The target was an ABM domain-containing protein, named for the antibiotic biosynthesis monooxygenase family. Its site combined a helical surface, a proline-rich loop and the strand that follows it, and the binder was a nanobody. All structures and binding effects described here were predicted by computation, and none was measured.

Target sequence: MTTSSTAVTVIARLRAAPGQEAAVRRQALSLVAPALAEPGCLSYRPYEDPLEPGSWIVVEEWTDRAAFDAHLRSPHLAAAMAAGPELLSGPPQETVLVRAD

Starting nanobody, numbered sequentially rather than by an antibody scheme: QVQLVESGGGMVQPGGSLRLSCAASGFTFSEYWMSWVRRAPGKGPEWVSTINTNGGTPYYADSVKGRFTISRDNAKNTLYLQMNSLKPEDTALYYCARGGKGYANTDALDYWGQGTQVTVSS

The two are predicted to dock like this:
Amino acid sequence: MTTSSTAVTVIARLRAAPGQEAAVRRQALSLVAPALAEPGCLSYRPYEDPLEPGSWIVVEEWTDRAAFDAHLRSPHLAAAMAAGPELLSGPPQETVLVRAD
Amino acid sequence: QVQLVESGGGMVQPGGSLRLSCAASGFTFSEYWMSWVRRAPGKGPEWVSTINTNGGTPYYADSVKGRFTISRDNAKNTLYLQMNSLKPEDTALYYCARGGKGYANTDALDYWGQGTQVTVSS
Repeated sequence: MTTSSTAVTVIARLRAAPGQEAAVRRQALSLVAPALAEPGCLSYRPYEDPLEPGSWIVVEEWTDRAAFDAHLRSPHLAAAMAAGPELLSGPPQETVLVRAD
Repeated sequence: QVQLVESGGGMVQPGGSLRLSCAASGFTFSEYWMSWVRRAPGKGPEWVSTINTNGGTPYYADSVKGRFTISRDNAKNTLYLQMNSLKPEDTALYYCARGGKGYANTDALDYWGQGTQVTVSS
């Protein structure tokens, strides 16, 4: 019996600081392969708003909350988070969801 | 019970400095992202600054970048805002607000203090 193995969906929202749109795009895309290689990553998909360049959503699927928590401690995400104050207009916003069905 | 109590506001001339403090209690302070938000007379709330749980990653609104510094002391359960080069447009009621828990920041600031008044005038 596993009491904590409910899959989670994460919606991460980012907005590039003025002039950093290309740098944010490069960083968002660079995280895809390392994230997909992590244990428990089911999908990791960055999307840019076509009407608002520099505005991104990353849709993530993880096998459980523990897998997502481990992702947040990963070296590649830690490096991305450290660059955030220079690249982003504000802190990234994340919503952690569980499917209703 | 979650409490956030701001202090350090006051009256200052343009170009002056103030340091705001926010004493937190009723929750594990070190597990939460924390923010400063301000409300100028006749206006809605304006986000000022946010800091992550360990204090290593600060964010600032463009209007305050380079002049304000957010920091935290998790051993003292206290959030700070150092405000330098103050301008009349910085006049506002400044609130300390609690953000997301752990590594996941959220869209909502769920608990707010009562605010401390900052007035910048000649």

In the starting model, the nanobody's W33, W47, T50, T57 and Y59 covered a largely nonpolar patch running from target M81 to P92. In CDR3, Y103 leaned on a target helix, N105 and D107 hydrogen-bonded to the strand and its approach, and D107 also formed a salt bridge with target R13. Each variant was made from, and compared with, the best design so far, called the incumbent.

## Variant 1: T50→P and A104→N

Combining T50→P in CDR2 with A104→N in CDR3 sent computed binding sharply down. T50 had rested against target P91, while A104 only grazed target L72 and E94. The variant could not be placed reliably on the target. Proline may have distorted the nanobody's backbone, but neither change was tested alone.

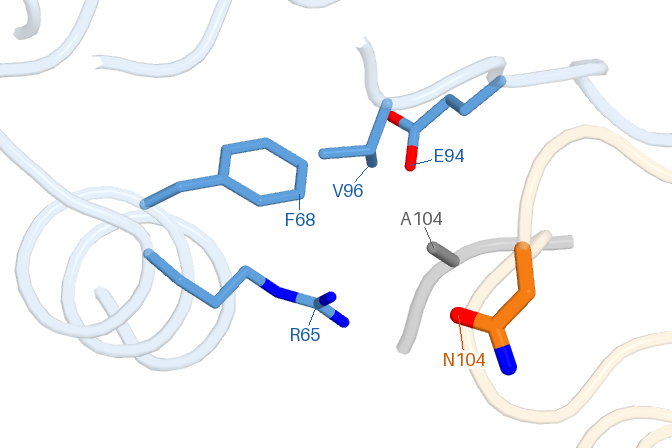
A104→N laid onto the earlier pose, with the old side chain gray, the new one orange, and target R65, F68, E94 and V96 blue. Only one of the repeated predictions is pictured each time, with dashes for its possible hydrogen bonds; the description keeps to bonds found in a majority of the models.

## Variant 2: N105→K

The CDR3 change N105→K was predicted to destabilize the complex greatly. Asparagine had hydrogen-bonded to the backbone of target P92 and paired its own backbone with that of target E94. No dependable binding geometry emerged with lysine, whose long, charged side chain was probably a poor substitute for a compact amide.

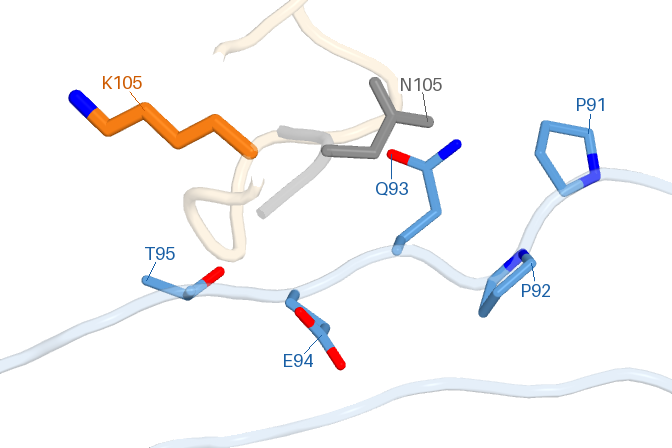
N105→K laid onto the earlier pose, beside target P91 through T95.

## Variant 3: Y59→M and A104→Y

With Y59→M in CDR2 and A104→Y in CDR3, predicted binding was far weaker. Y59 had lain across target G84, P85, G90, P91 and P92, a glycine and proline surface suited to a flat ring. Flexible methionine may have covered it poorly, although the new pose was uncertain and enlarging A104 could also have mattered.

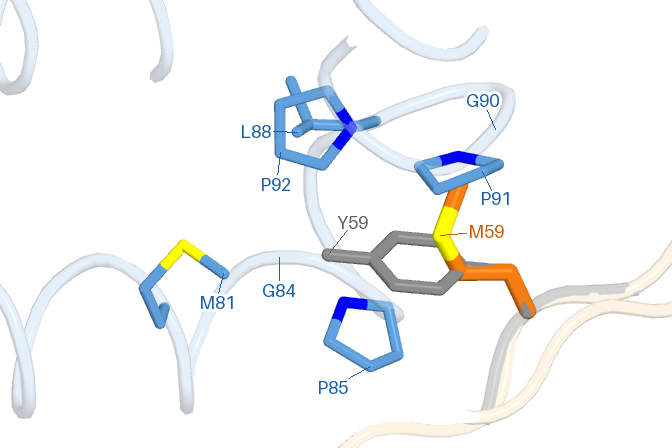
Y59→M laid onto the earlier pose, near target G84, P85 and G90 through P92.

## Variant 4: Y103→E and N105→Q

The predicted effect of Y103→E with N105→Q was strongly negative. One change removed the ring that met target L72 and R73, and the other lengthened the amide that reached the target's backbone. With no trustworthy model of the complex, their contributions could not be separated.

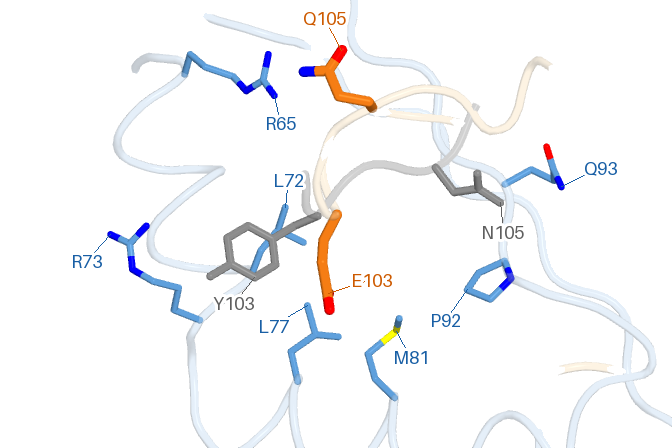
Y103→E and N105→Q laid onto the earlier pose, near target L72, R73, P92 and Q93.

## Variant 5: Y59→H and A104→L

Computed binding fell steeply with Y59→H and A104→L, and the nanobody found no well-defined position. Histidine, though aromatic, is smaller and more polar than tyrosine and perhaps matched the target's prolines less well. The bulkier leucine near target L72 and E94 was another possible cause.

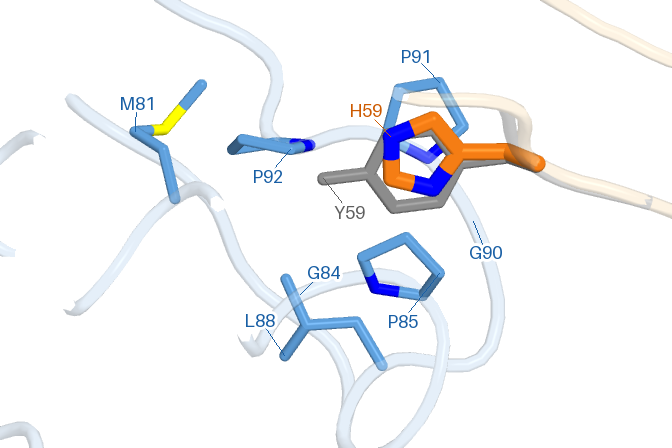
Y59→H laid onto the earlier pose, among target M81, P85, P91 and P92.

## Variant 6: T57→I

The CDR2 change T57→I was predicted to stabilize the complex. Threonine had touched target P85, whereas isoleucine reached M81 as well. Both side chains branch close to the backbone, but isoleucine is longer and wholly nonpolar, which plausibly suited this patch. The gain came despite the loss of the salt bridge between nanobody D107 and target R13, and this variant became the incumbent.

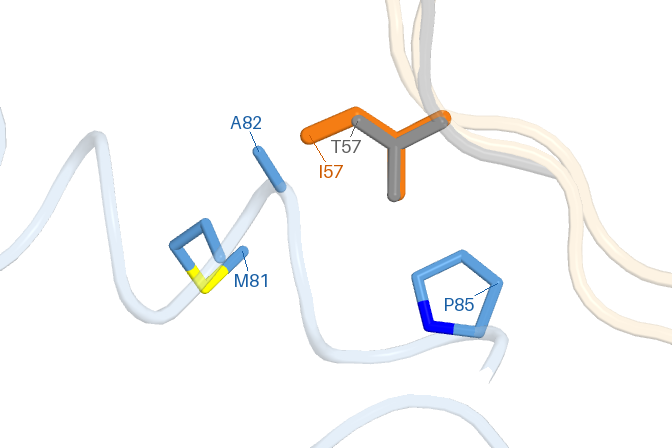
T57→I beside target M81, A82 and P85.

## Variant 7: Y59→L and N105→V

Y59→L together with N105→V made predicted binding much weaker and left the pose unresolved. In the new incumbent, N105 only brushed target E94, while Y59 still spanned the glycine and proline surface. Loss of the ring was therefore the likelier cause, though not an isolated one.

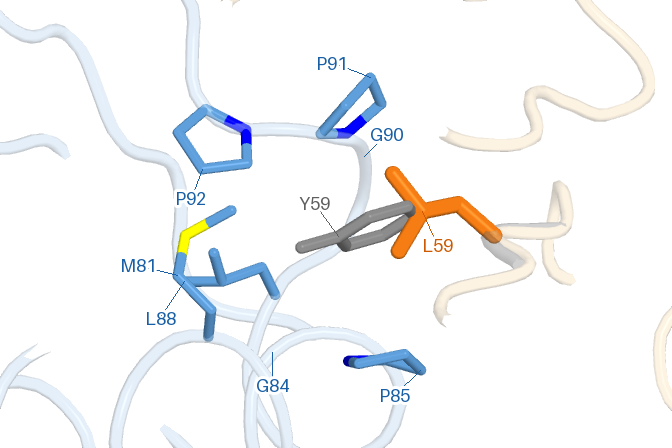
Y59→L laid onto the earlier pose, facing target G84, P85 and G90 through P92.

## Variant 8: Y59→A

On its own, Y59→A had a large negative predicted effect, and no credible complex emerged. A methyl group could hardly replace a ring stretching from target G84 and P85 to P92. This single change gave the clearest evidence that the interface depended on the tyrosine side chain.

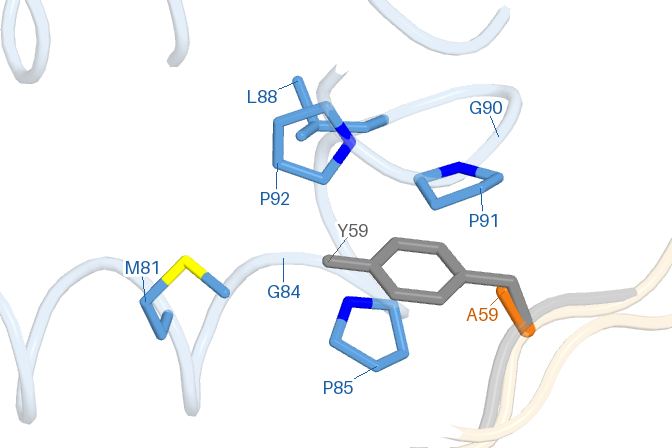
Y59→A laid onto the earlier pose, with target G84, P85, P91 and P92.

## Variant 9: A104→R and N105→Q

Computed binding was essentially unchanged by A104→R with N105→Q. Alanine had lain against target E94; arginine met target L72 but approached the like charge of R65. Glutamine exchanged a faint touch on target E94 for contact with P91, and nanobody Y59 lost target P92. Gains and losses may have cancelled, and the incumbent stayed.

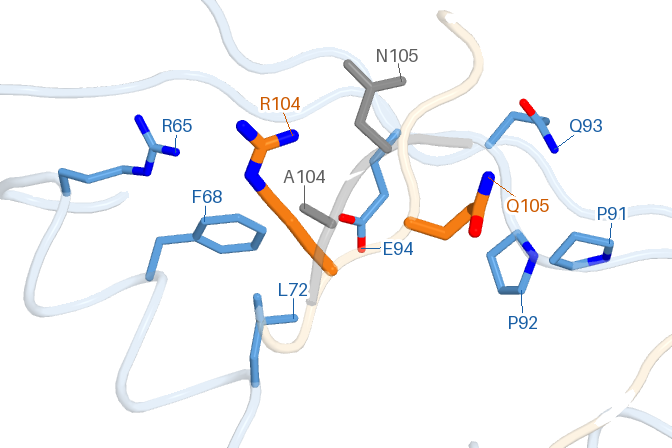
A104→R and N105→Q near target R65, L72, P91 and E94.

## Variant 10: I57→V and Y59→L

The CDR2 pair I57→V and Y59→L was predicted to destabilize the complex severely. Valine shortened the side chain that reached target M81 and P85, and leucine replaced the neighbouring ring. The new contacts could not be established, but the result matched every earlier replacement of Y59.

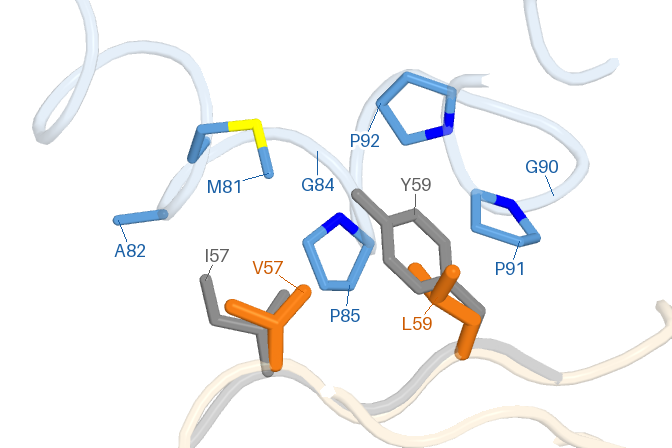
I57→V and Y59→L laid onto the earlier pose, near target M81, P85 and P91.

## Variant 11: G100→P and T106→V

With G100→P and T106→V in CDR3, computed binding went up greatly. Position 100 made no lasting target contact as either residue. T106 had skimmed target Q93 and E94, whereas V106 hydrogen-bonded to Q93 through its backbone. Elsewhere, the backbone of K101 gained a hydrogen bond to target R65, Y103 left target R73 and gained F68 and E94, and W47 lost target G90.

Proline restricts a backbone that glycine leaves flexible, and valine favors extended conformations, so the pair may have worked by shaping the loop. Neither could be credited alone. Both joined I57 in the new incumbent.

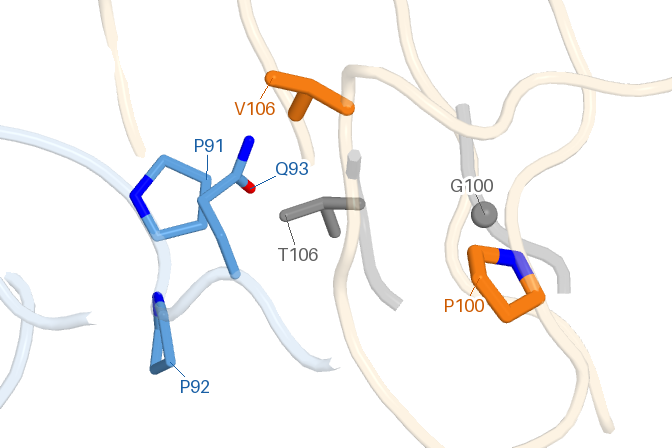
G100→P and T106→V with target P91, P92 and Q93.

## Variant 12: Y103→M

Predicted binding was weaker after Y103→M. Methionine kept the tyrosine's contacts with target F68, E94 and V96 but missed L72, and the bond from nanobody K101 to target R65 disappeared. The broad ring apparently filled this mostly nonpolar space better and may have steadied the adjacent backbone.

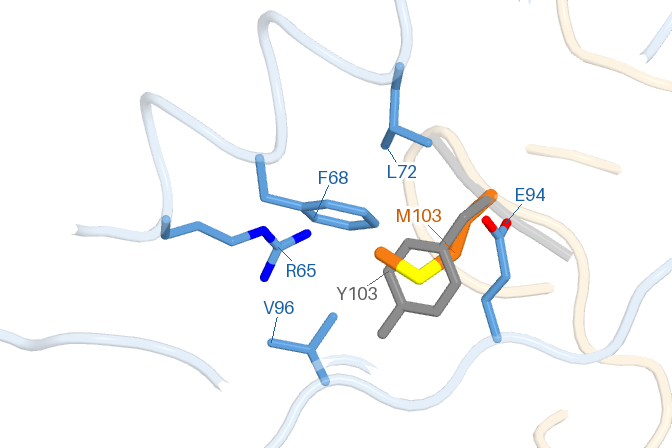
Y103→M among target R65, F68, L72, E94 and V96.

## Variant 13: N105→D and D107→E

N105→D and D107→E together had a strongly negative predicted effect. In this incumbent, N105 lay against target E94 and hydrogen-bonded to its backbone, while D107 bonded to target Q93. Both replacements made only marginal contacts. Aspartate lacks asparagine's donor group and may have been repelled by E94, and glutamate may have been too long for the bond to Q93.

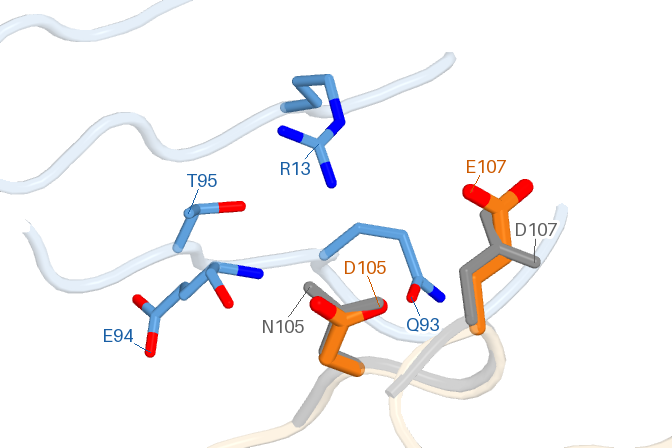
N105→D and D107→E near target R13, Q93, E94 and T95.

## Variant 14: V106→S

Computed binding dropped heavily with V106→S. The backbone hydrogen bond to target Q93 was lost, and CDR3 returned toward its starting contacts: K101 released target R65, Y103 traded target F68 and E94 for R73, and N105 regained its original bonds. This suggested that valine helped hold a loop arrangement that small, polar serine could not, even with P100 present.

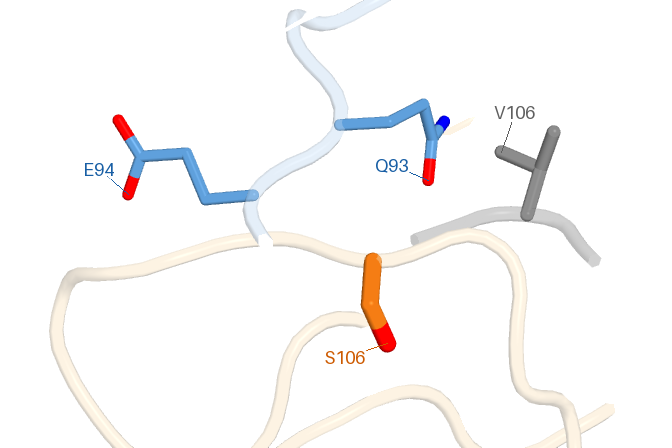
V106→S beside target Q93 and E94, with the old binder laid onto the new pose.

## Variant 15: G102→I

The CDR3 change G102→I left predicted binding far weaker. Isoleucine settled against target L72, which glycine had scarcely reached, so the contacts did not explain the loss. The loop may have needed a backbone conformation that glycine adopts more easily.

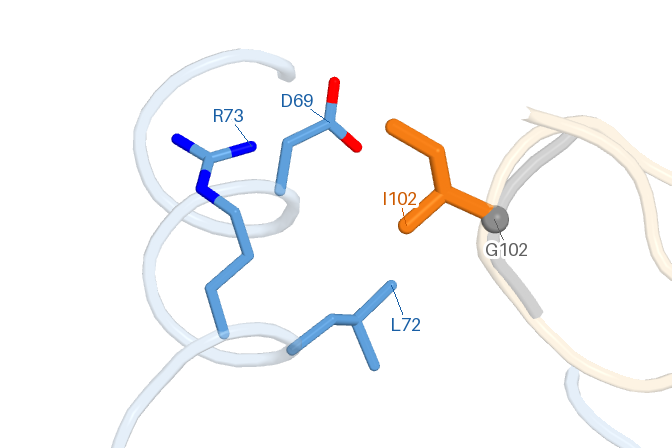
G102→I near target D69, L72 and R73.

## Variant 16: T50→Y and A104→Y

Introducing T50→Y and A104→Y was predicted to destabilize the complex greatly. T50 had been at the edge of contact with target P91, and A104 had paired backbone to backbone with target E94. The large rings may have crowded the interface, but the variant's placement was too uncertain to tell.

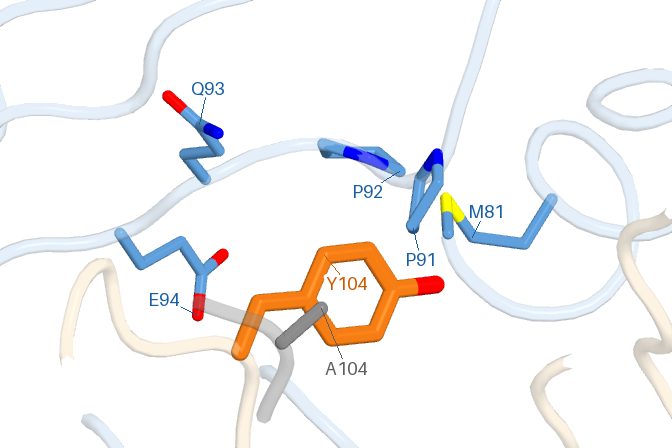
A104→Y with target M81 and P91 through E94.

## Variant 17: K101→Q and N105→Q

For K101→Q with N105→Q, computed binding went far down. Position 101 lost its backbone bond to target R65, and position 105 gave up target E94 for fleeting contact with P91 and Q93. Y59 also lost target P92, and Y103 lost target F68 and V96. Glutamine at 105 had been tolerated in variant 9, when asparagine was contributing little, so its cost may have depended on the loop's arrangement or on the accompanying change.

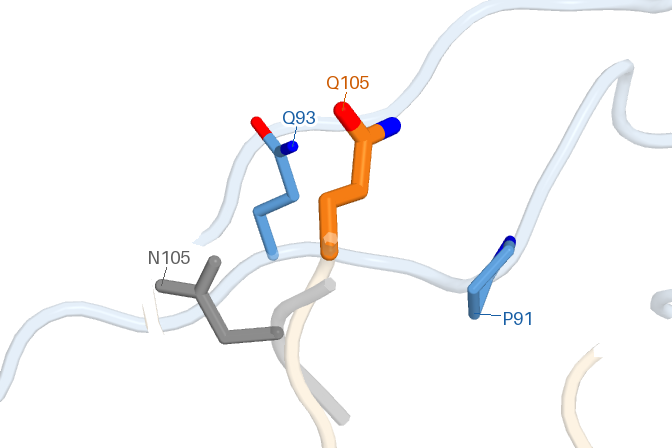
N105→Q near target P91 and Q93, with the old binder laid onto the new pose.

## Variant 18: Y59→M and N105→L

The predicted effect of Y59→M with N105→L was large and negative, and no reliable pose remained. The changes removed both the ring on the target's prolines and the amide bonded to the backbone of target E94. Either loss might have sufficed.

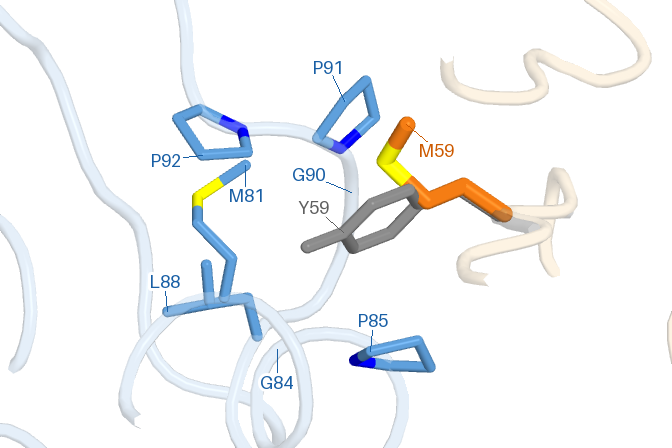
Y59→M laid onto the earlier pose, beside target G84, P85, P91 and P92.

## The resulting design

The best design was variant 11, carrying T57→I, G100→P and T106→V. Its predicted binding was far stronger than that of the start, and its interface was modelled with confidence.

Final nanobody: QVQLVESGGGMVQPGGSLRLSCAASGFTFSEYWMSWVRRAPGKGPEWVSTINTNGGIPYYADSVKGRFTISRDNAKNTLYLQMNSLKPEDTALYYCARGPKGYANVDALDYWGQGTQVTVSS

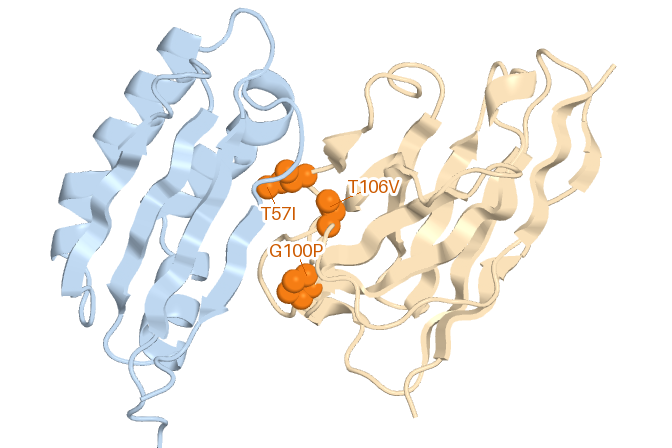
The whole final complex, with the target pale blue, the nanobody pale orange and the side chains that differ from the start as orange spheres.

## What the target asked of a binder

The predictions favored nonpolar cover from target M81 to P92: tryptophans at nanobody positions 33 and 47, which were never varied, isoleucine at 57, and especially the flat ring of Y59. In CDR3 they favored an aromatic residue at 103 against target F68, L72, E94 and V96, along with hydrogen bonds to target Q93 and E94 from the backbones of A104 and V106 and the short polar side chains of N105 and D107. The backbone of K101 added a bond to target R65, while P100, G102 and V106 appeared to support the loop's shape.

The predictions argued against replacing Y59 or Y103, and against lysine at 105, serine at 106 or isoleucine at 102. Proline or tyrosine at 50, and most other replacements at 104 and 105, also fared badly, though only in combinations. Overall, the models preferred rings and hydrocarbon side chains on the nonpolar surfaces, with a CDR3 backbone positioned to hydrogen-bond along the target's strand.